The target was a putative 4-hydroxy-4-methyl-2-oxoglutarate aldolase from Marinomonas sp. Its site spanned strands, loops and part of a helix, mixing charged side chains with aromatic and aliphatic ones.

Target sequence: MKDLLPDLCDLYPEKLQIAEPIFTSYGKRSHFYGEVVTVSCFEDNSRVRELVAENGKGKVMVIDGGGSKRRALLGDMLAEKAVDNGWEGFVINGAIRDIAAQSQLNIGIHALCAHPMPTEKRGLGDLGKTLRFAGMTIAQGDYIYCDLNGIVVSKQPLALP

Starting nanobody: QVQLQESGGGLVQAGGSLRLSCTTSGFSILISLISWFRQAPGEEREFVGAIKWSGDDTYYADSVKGRFTISRDNAKNTFYLQMNSLKTEDTAVYYCAALHIGFLLLDPAKNYDYWGQGTQVTVSS

Predicted complex (target, then binder):
Amino acid sequence: MKDLLPDLCDLYPEKLQIAEPIFTSYGKRSHFYGEVVTVSCFEDNSRVRELVAENGKGKVMVIDGGGSKRRALLGDMLAEKAVDNGWEGFVINGAIRDIAAQSQLNIGIHALCAHPMPTEKRGLGDLGKTLRFAGMTIAQGDYIYCDLNGIVVSKQPLALP
Amino acid sequence: QVQLQESGGGLVQAGGSLRLSCTTSGFSILISLISWFRQAPGEEREFVGAIKWSGDDTYYADSVKGRFTISRDNAKNTFYLQMNSLKTEDTAVYYCAALHIGFLLLDPAKNYDYWGQGTQVTVSS
Repeated sequence: MKDLLPDLCDLYPEKLQIAEPIFTSYGKRSHFYGEVVTVSCFEDNSRVRELVAENGKGKVMVIDGGGSKRRALLGDMLAEKAVDNGWEGFVINGAIRDIAAQSQLNIGIHALCAHPMPTEKRGLGDLGKTLRFAGMTIAQGDYIYCDLNGIVVSKQPLALP
Repeated sequence: QVQLQESGGGLVQAGGSLRLSCTTSGFSILISLISWFRQAPGEEREFVGAIKWSGDDTYYADSVKGRFTISRDNAKNTFYLQMNSLKTEDTAVYYCAALHIGFLLLDPAKNYDYWGQGTQVTVSS
């Protein structure tokens, strides 16, 4: 399906939160969706490193990096590990790096921008917290749908057209 | 890796009660749904009930509504199936199962990713 989100908005206008259009698509998979797993962190990707190693089938990792553009939360090695473990994609309120490599990976990636500097690995960050960014309130277990038109979130899974 | 372990099965007289436990281990934040299934000899696994991992929503098969209750203890990473007013047709091996991603309330057993070993419940008349 080339343009999923317009169809979802037409079918379920009362069930969706719509993201502010502040993200760019970087992964090879231009449309993706799944059950949300939340990460809250600031310039530390320790929790992201732990999660990409887990079975991510049907999951989208939503990372609130506080909007920081000063350190990349996701590089090509972690993104490749996420592909290997079946993750559907990422939505990152923060920066990423290794754009050329990530554009070849069969995974969805929305992020604010590219930045070449990595994070520290201090073992910080929280899993499962409700996130607030880009005009959305996103809880663990919500459902997120992404394509080139943007990002929408629903409290329940949606029947797809 | 998510692992599931059932306990609490046994022999009980009709009209009696029994409580099954399902202890979970592993990275549980990735589980969508924990469910109980049962299987009588010569039959396919039958959905009994489920609870969402993130929240307290519970769901039950019509055959057990009002008699069975699912609850959990997050401190012990344990889910319970309280079975009251037991009938001889409740005799089965009871399985705890985990669904990684759940789109339907009564997802078929084939869609479940992780299974326990099962615990026998026998209801005598």

All structures and binding effects described here were computed, and none was measured. Numbering is sequential along each chain and follows no antibody scheme. "The parent" means the best design at that point.

At the start, CDR1 placed I29 against target L127 and Q140, and L30 against target V37, E54 and W87, while S32 hydrogen-bonded to target E35. In CDR3, H100 sat among target N55, K57 and K59, I101 lay on target G58, and the G102 backbone bonded to target Y143.

## Mutant 1: L105P

L105P in CDR3 was predicted to destabilize the complex severely. The leucine had no steady target contact, and the mutant could not be placed reliably. Proline may have restricted the loop unfavorably.

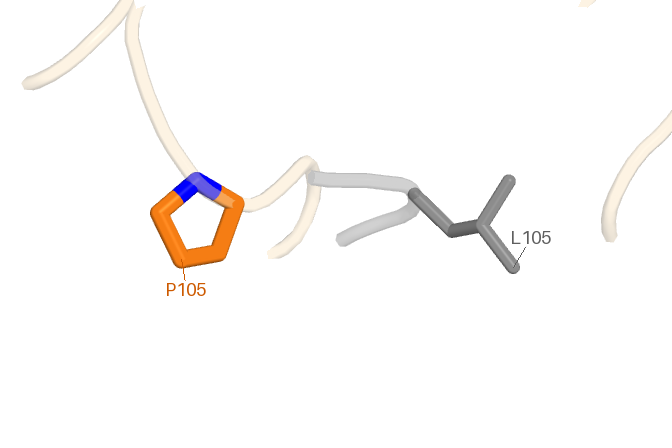
L105P with the old binder overlaid on the new pose, old side chain gray and new orange; target residues, blue elsewhere, are too distant to draw. Only one of the repeated predictions is pictured each time, with dashes for its possible hydrogen bonds; the text goes by what most predictions agree on, which may be fewer bonds.

## Mutant 2: G55D/I101N

With G55D/I101N the modelled interaction got stronger, and both substitutions were kept. CDR2 position 55 made no steady contact either way, while N101 traded isoleucine's packing on target G58 for glancing contact with E35, K57 and G58. Binder K52 gained a salt bridge to target E35, a hydrogen bond to Y143 and packing on G141. The benefit was plausibly indirect, and neither substitution was isolated.

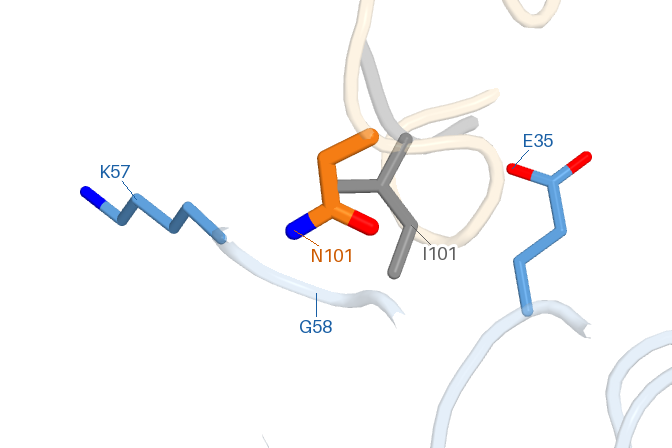
I101N beside target E35, K57 and G58.

## Mutant 3: H100F/K110E

H100F/K110E probably weakened the modelled interaction. Phenylalanine could not make histidine's hydrogen bonds to the backbone of target N55 and K57, and binder K52 lost its salt bridge, although binder F27 gained packing on target E50 and L51. CDR3 position 110 stayed out of contact.

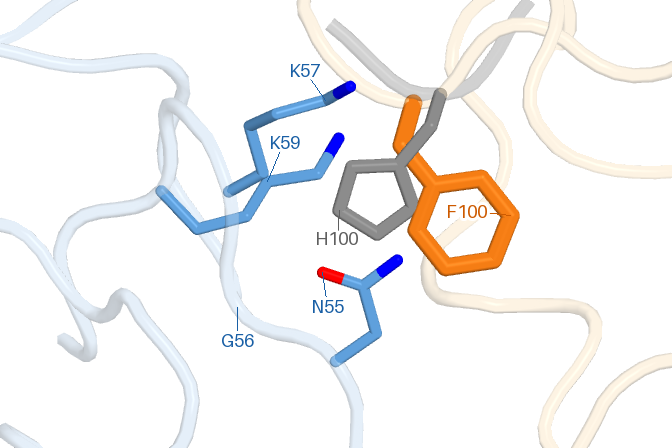
H100F beside target N55, K57 and K59.

## Mutant 4: H100Y/G102N

A large predicted destabilization followed H100Y/G102N, leaving no trustworthy pose. The parent's G102 backbone had bonded to target E35 and Y143, so a side chain there may have crowded the strands. Replacing the histidine could also have contributed.

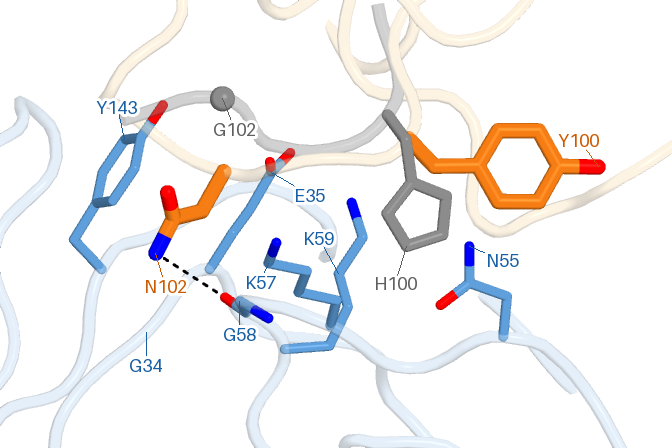
H100Y/G102N with target E35, N55, K59 and Y143.

## Mutant 5: H100F

H100F alone made the modelled interaction weaker. Packing on target N55 and the backbone bond to target K59 survived, but the histidine's side-chain bonds and binder K52's salt bridge were lost again. K110E was therefore not needed for those losses.

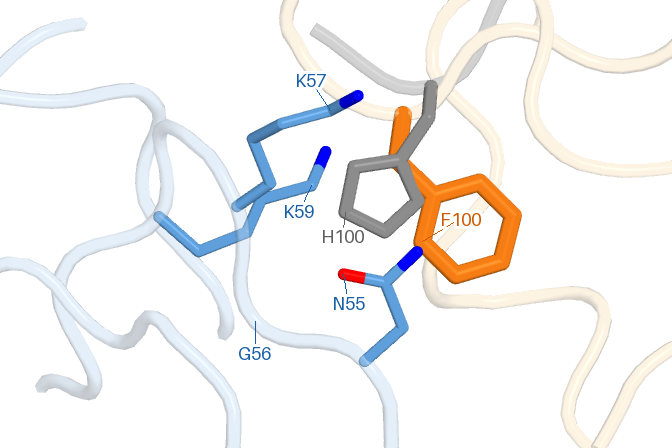
H100F against the target loop from N55 to K59.

## Mutant 6: L105P

On this parent, L105P was predicted to stabilize the complex, and it was carried forward. The proline made no steady contact, but binder F27 gained packing on target L51 and E54, and binder H100 on target K57. Since the same substitution had been very damaging before G55D/I101N, its effect presumably depended on the shape of the surrounding loops.

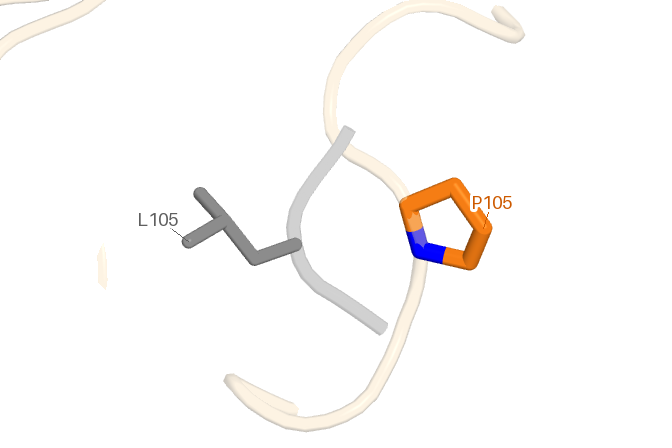
L105P, with no target residue near enough to draw.

## Mutant 7: H100F

With P105 present, H100F left the modelled interaction about unchanged and was not kept. The histidine's side-chain bonds vanished as before. New contacts may have compensated: binder Q1 with target E54, binder K52 with target Y143, and binder N101 with target K57.

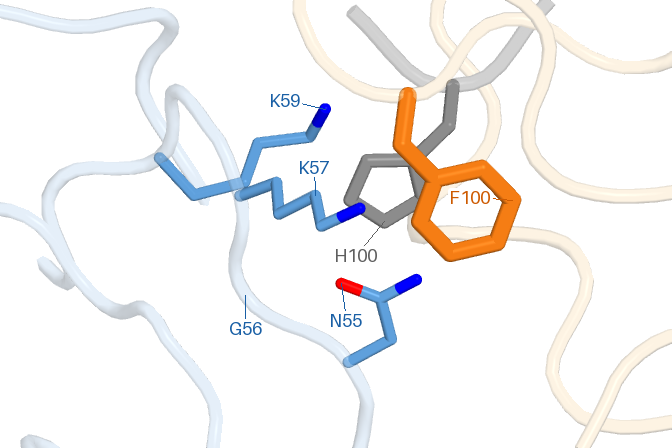
H100F near target N55, G56, K57 and K59.

## Mutant 8: L33Y/D56G/H100F/L106I

Predicted stability hardly moved with L33Y/D56G/H100F/L106I, so the parent stayed. Binder positions 33, 56 and 106 had no steady contact before or after. F100 gave up the usual hydrogen bonds, perhaps offset by a new salt bridge from binder D113 to target K57.

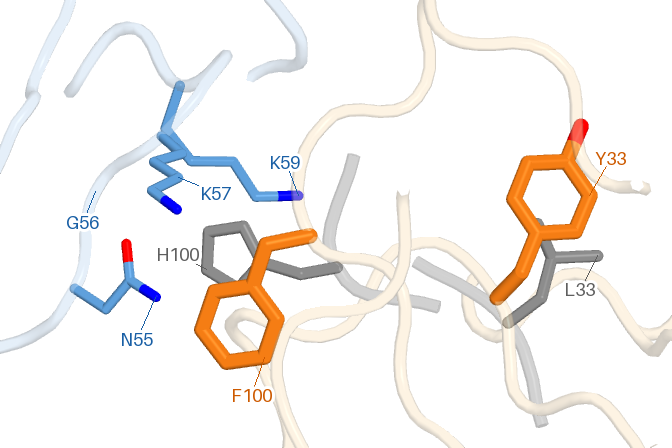
H100F and L33Y, with target N55, K57 and K59.

## Mutant 9: F27R/L30Y/S32E/H100L

The modelled interaction got far weaker with F27R/L30Y/S32E/H100L, and no dependable pose emerged. All four positions had touched the target. Arginine put charge where F27 had met target L51 and L127, tyrosine may have overfilled L30's niche, and glutamate may have repelled target E35. These possible causes could not be separated.

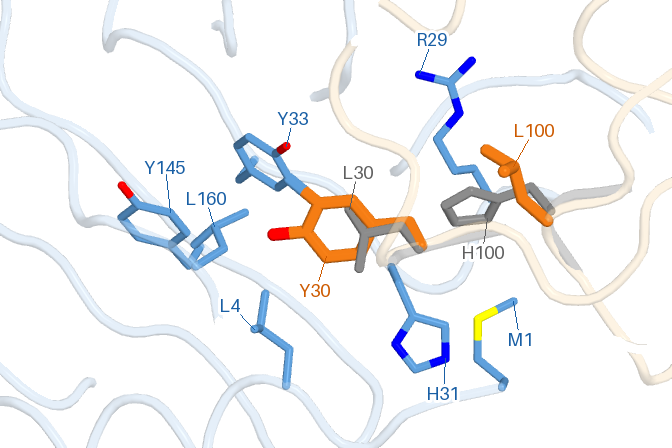
L30Y and H100L, with the old binder overlaid on the new pose, near target M1, L4, Y33 and Y145.

## Mutant 10: K52R/H100A/G102L/F103L

K52R/H100A/G102L/F103L was predicted to destabilize the complex greatly, and the binder's placement became uncertain. In the parent, K52 and G102 had both bonded to target Y143, while F103 lay against target Y33, G34, Y143 and P157. Three substitutions thus affected one patch, and alanine removed the histidine's polar ring as well.

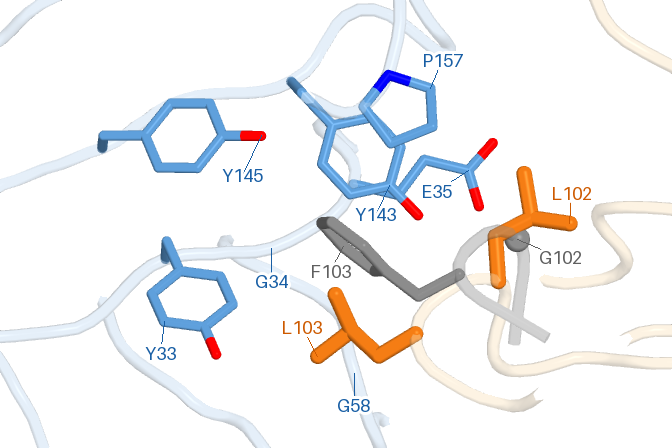
F103L and G102L with target Y33, E35, Y143 and P157.

## Mutant 11: F103S/Y114T

F103S/Y114T made the modelled interaction much weaker, with no credible pose. Binder Y114 had only grazed target N55, so exchanging the well-packed F103 ring for a small polar serine was the likelier cause.

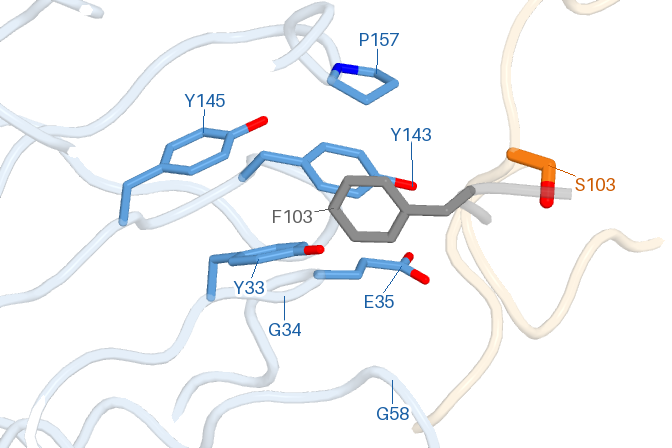
F103S with target Y33, Y143 and P157.

## Mutant 12: F103L

F103L by itself was predicted to destabilize the complex sharply, and no reliable pose remained. Leucine is still hydrophobic, which suggested that this parent depended on the size or flat face of a ring against the target's tyrosines and P157.

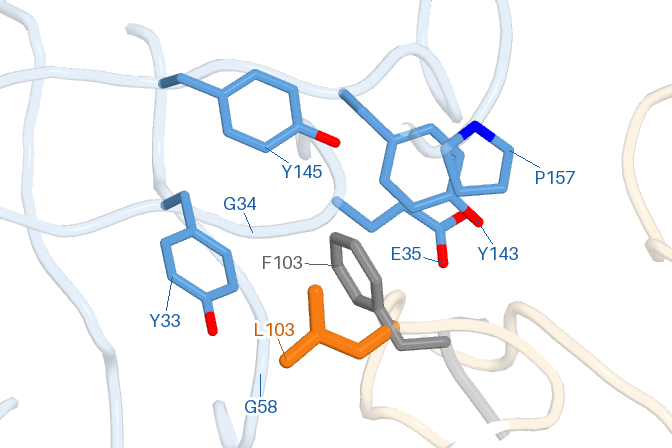
F103L with target Y33, G34, Y143 and P157.

## Mutant 13: L33Y/H100F/P108R/K110E

The modelled interaction got slightly stronger with L33Y/H100F/P108R/K110E, which became the parent. Of these positions, only 100 steadily touched the target, keeping its N55 packing and K59 backbone bond. Binder Q1 gained a backbone bond to target E54, while binder F27 and N101 gained packing on target E50 and G58 respectively. H100F alone had been neutral on the same parent, and the small gain could not be assigned to any one substitution.

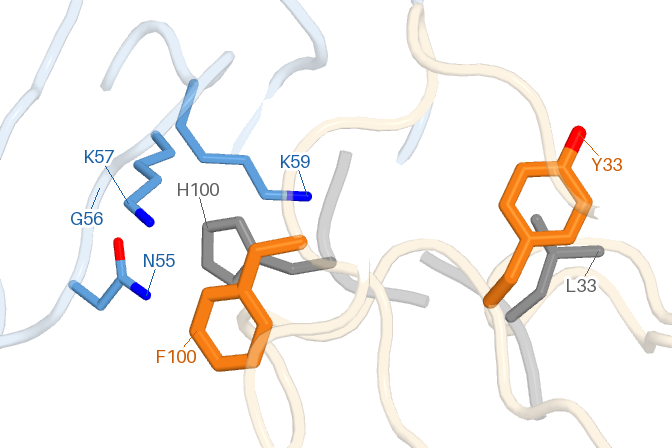
H100F and L33Y, with target N55, G56, K57 and K59.

## Mutant 14: I29N/I31E/S32R/F100D

I29N/I31E/S32R/F100D brought a large loss of predicted stability, and the binder found no convincing position. Binder I29 and F100 had packed on the target, and I31 had brushed target K59. Making all three polar or charged probably cost packing, and arginine may have been too long to replace serine beside target E35.

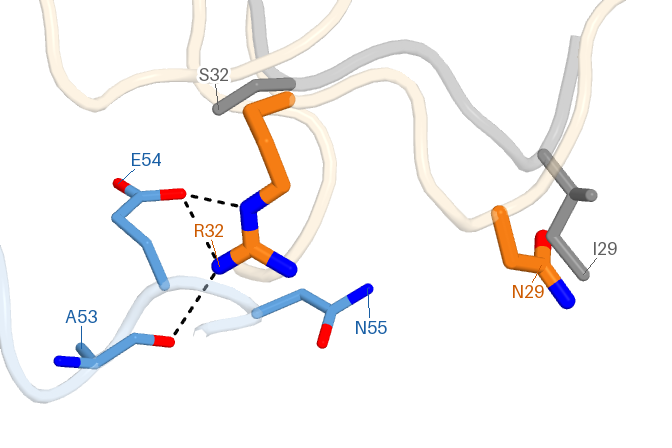
S32R and I29N, with the old binder overlaid on the new pose, near target A53, E54 and N55.

## Mutant 15: F27N/G102H

F27N/G102H weakened the modelled interaction. In CDR1, F27 had covered target E50, L51, E54 and L127, whereas asparagine only skimmed the two leucines. H102 added packing on target G34, E35 and Y143, but this either failed to repay the lost ring or carried a cost of its own.

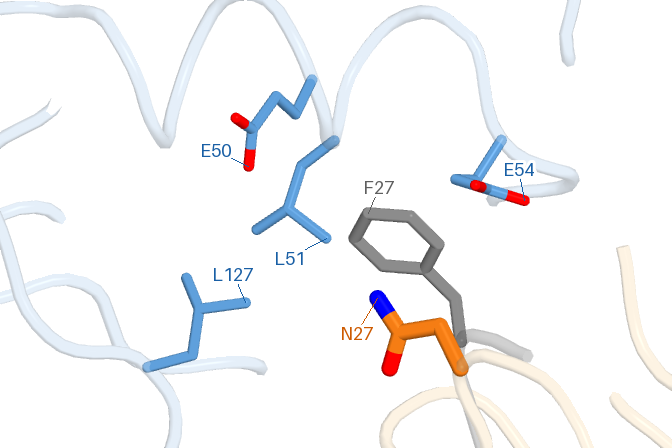
F27N with target E50, L51, E54 and L127.

## Mutant 16: F100L/N101F/F103L/R108I

F100L/N101F/F103L/R108I was predicted to be roughly neutral and was not adopted. L100 kept phenylalanine's contacts, F101 packed on target K57 as well as G58, and position 108 stayed out of contact. L103 lost target G34 but held Y33, Y143 and P157, so leucine was tolerated there in this combination.

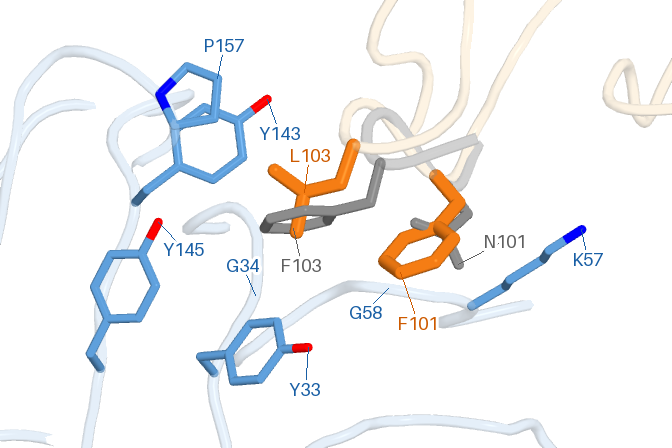
F103L and N101F with target Y33, K57, G58 and Y143.

## Mutant 17: N101F/F103L

With just N101F/F103L, the modelled interaction got far weaker and the pose was unresolved. Binder N101 had rested on target G58, and F103 on the tyrosine patch. Evidently F100L, R108I or both had cushioned their replacement in mutant 16, though the contacts did not explain how.

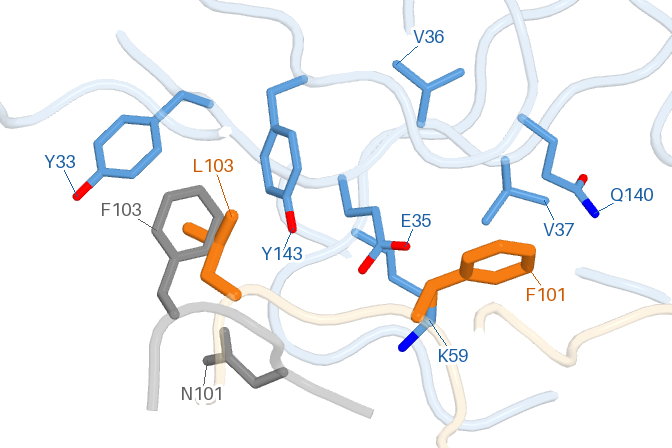
F103L and N101F with target Y33, E35, K59 and Y143.

## Mutant 18: F100D/F103Y

F100D/F103Y was predicted to destabilize the complex. Aspartate kept the backbone bond to target K59 but lost the packing on N55. Y103 retained most of the ring's contacts and added hydrogen bonds to target Y145 and the L158 backbone, while binder F27 lost target E50 and L51. The lost packing seemingly outweighed the new bonds.

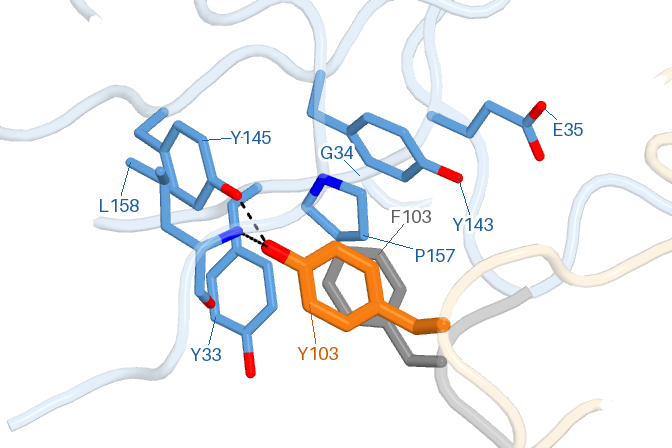
F103Y with target Y33, Y143, Y145 and L158.

## Mutant 19: F27Y/S54Y

The modelled interaction got weaker with F27Y/S54Y. Y27 gained a hydrogen bond to target E50 but lost L127. In CDR2, Y54 packed on target Q140 and G141 and bonded to Q140, where serine had hardly reached. The contacts did not clearly explain the decline, though exposed hydrogen bonds often add little because water competes for them.

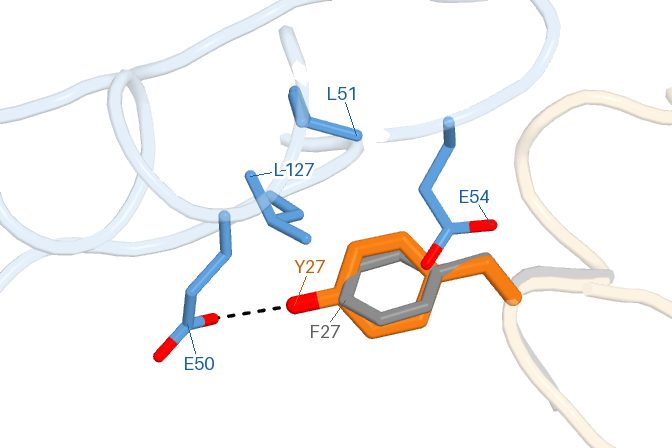
F27Y with target E50, L51, E54 and L127.

## What the predictions favored

The best design was mutant 13, which carried L33Y/G55D/H100F/I101N/L105P/P108R/K110E. Its modelled interaction was far stronger than the starting nanobody's, and its interface was predicted with moderate confidence.

Final sequence: QVQLQESGGGLVQAGGSLRLSCTTSGFSILISYISWFRQAPGEEREFVGAIKWSDDDTYYADSVKGRFTISRDNAKNTFYLQMNSLKTEDTAVYYCAALFNGFLPLDRAENYDYWGQGTQVTVSS

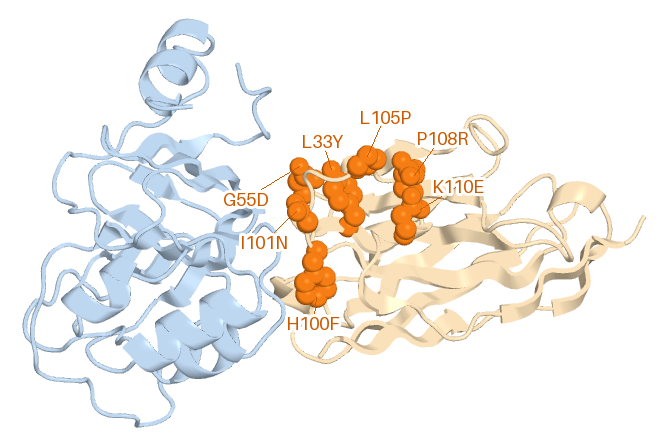
The final complex, with the target pale blue, the binder pale orange and the substituted side chains as orange spheres.

The predictions favored two hydrophobic anchors. In CDR1, F27, I29 and L30 covered the surface around target L51, W87 and L127. In CDR3, F103 lay against target Y33, Y143 and P157, where leucine was tolerated in only one combination. Polar support came from binder S32 and K52 at target E35, and from binder D113 at target K57. Binder position 100 accepted histidine or, depending on background, phenylalanine or leucine, each packing on target N55 with a backbone bond to K59.

The models disfavored mutants that put polar or charged residues into the anchors, aspartate at 100 or a side chain at G102, although each of these came with other substitutions. Extra hydrogen bonds did not rescue mutants that lost packing. The favored route left the anchors intact and changed nearby loop positions, checking each substitution against the current parent.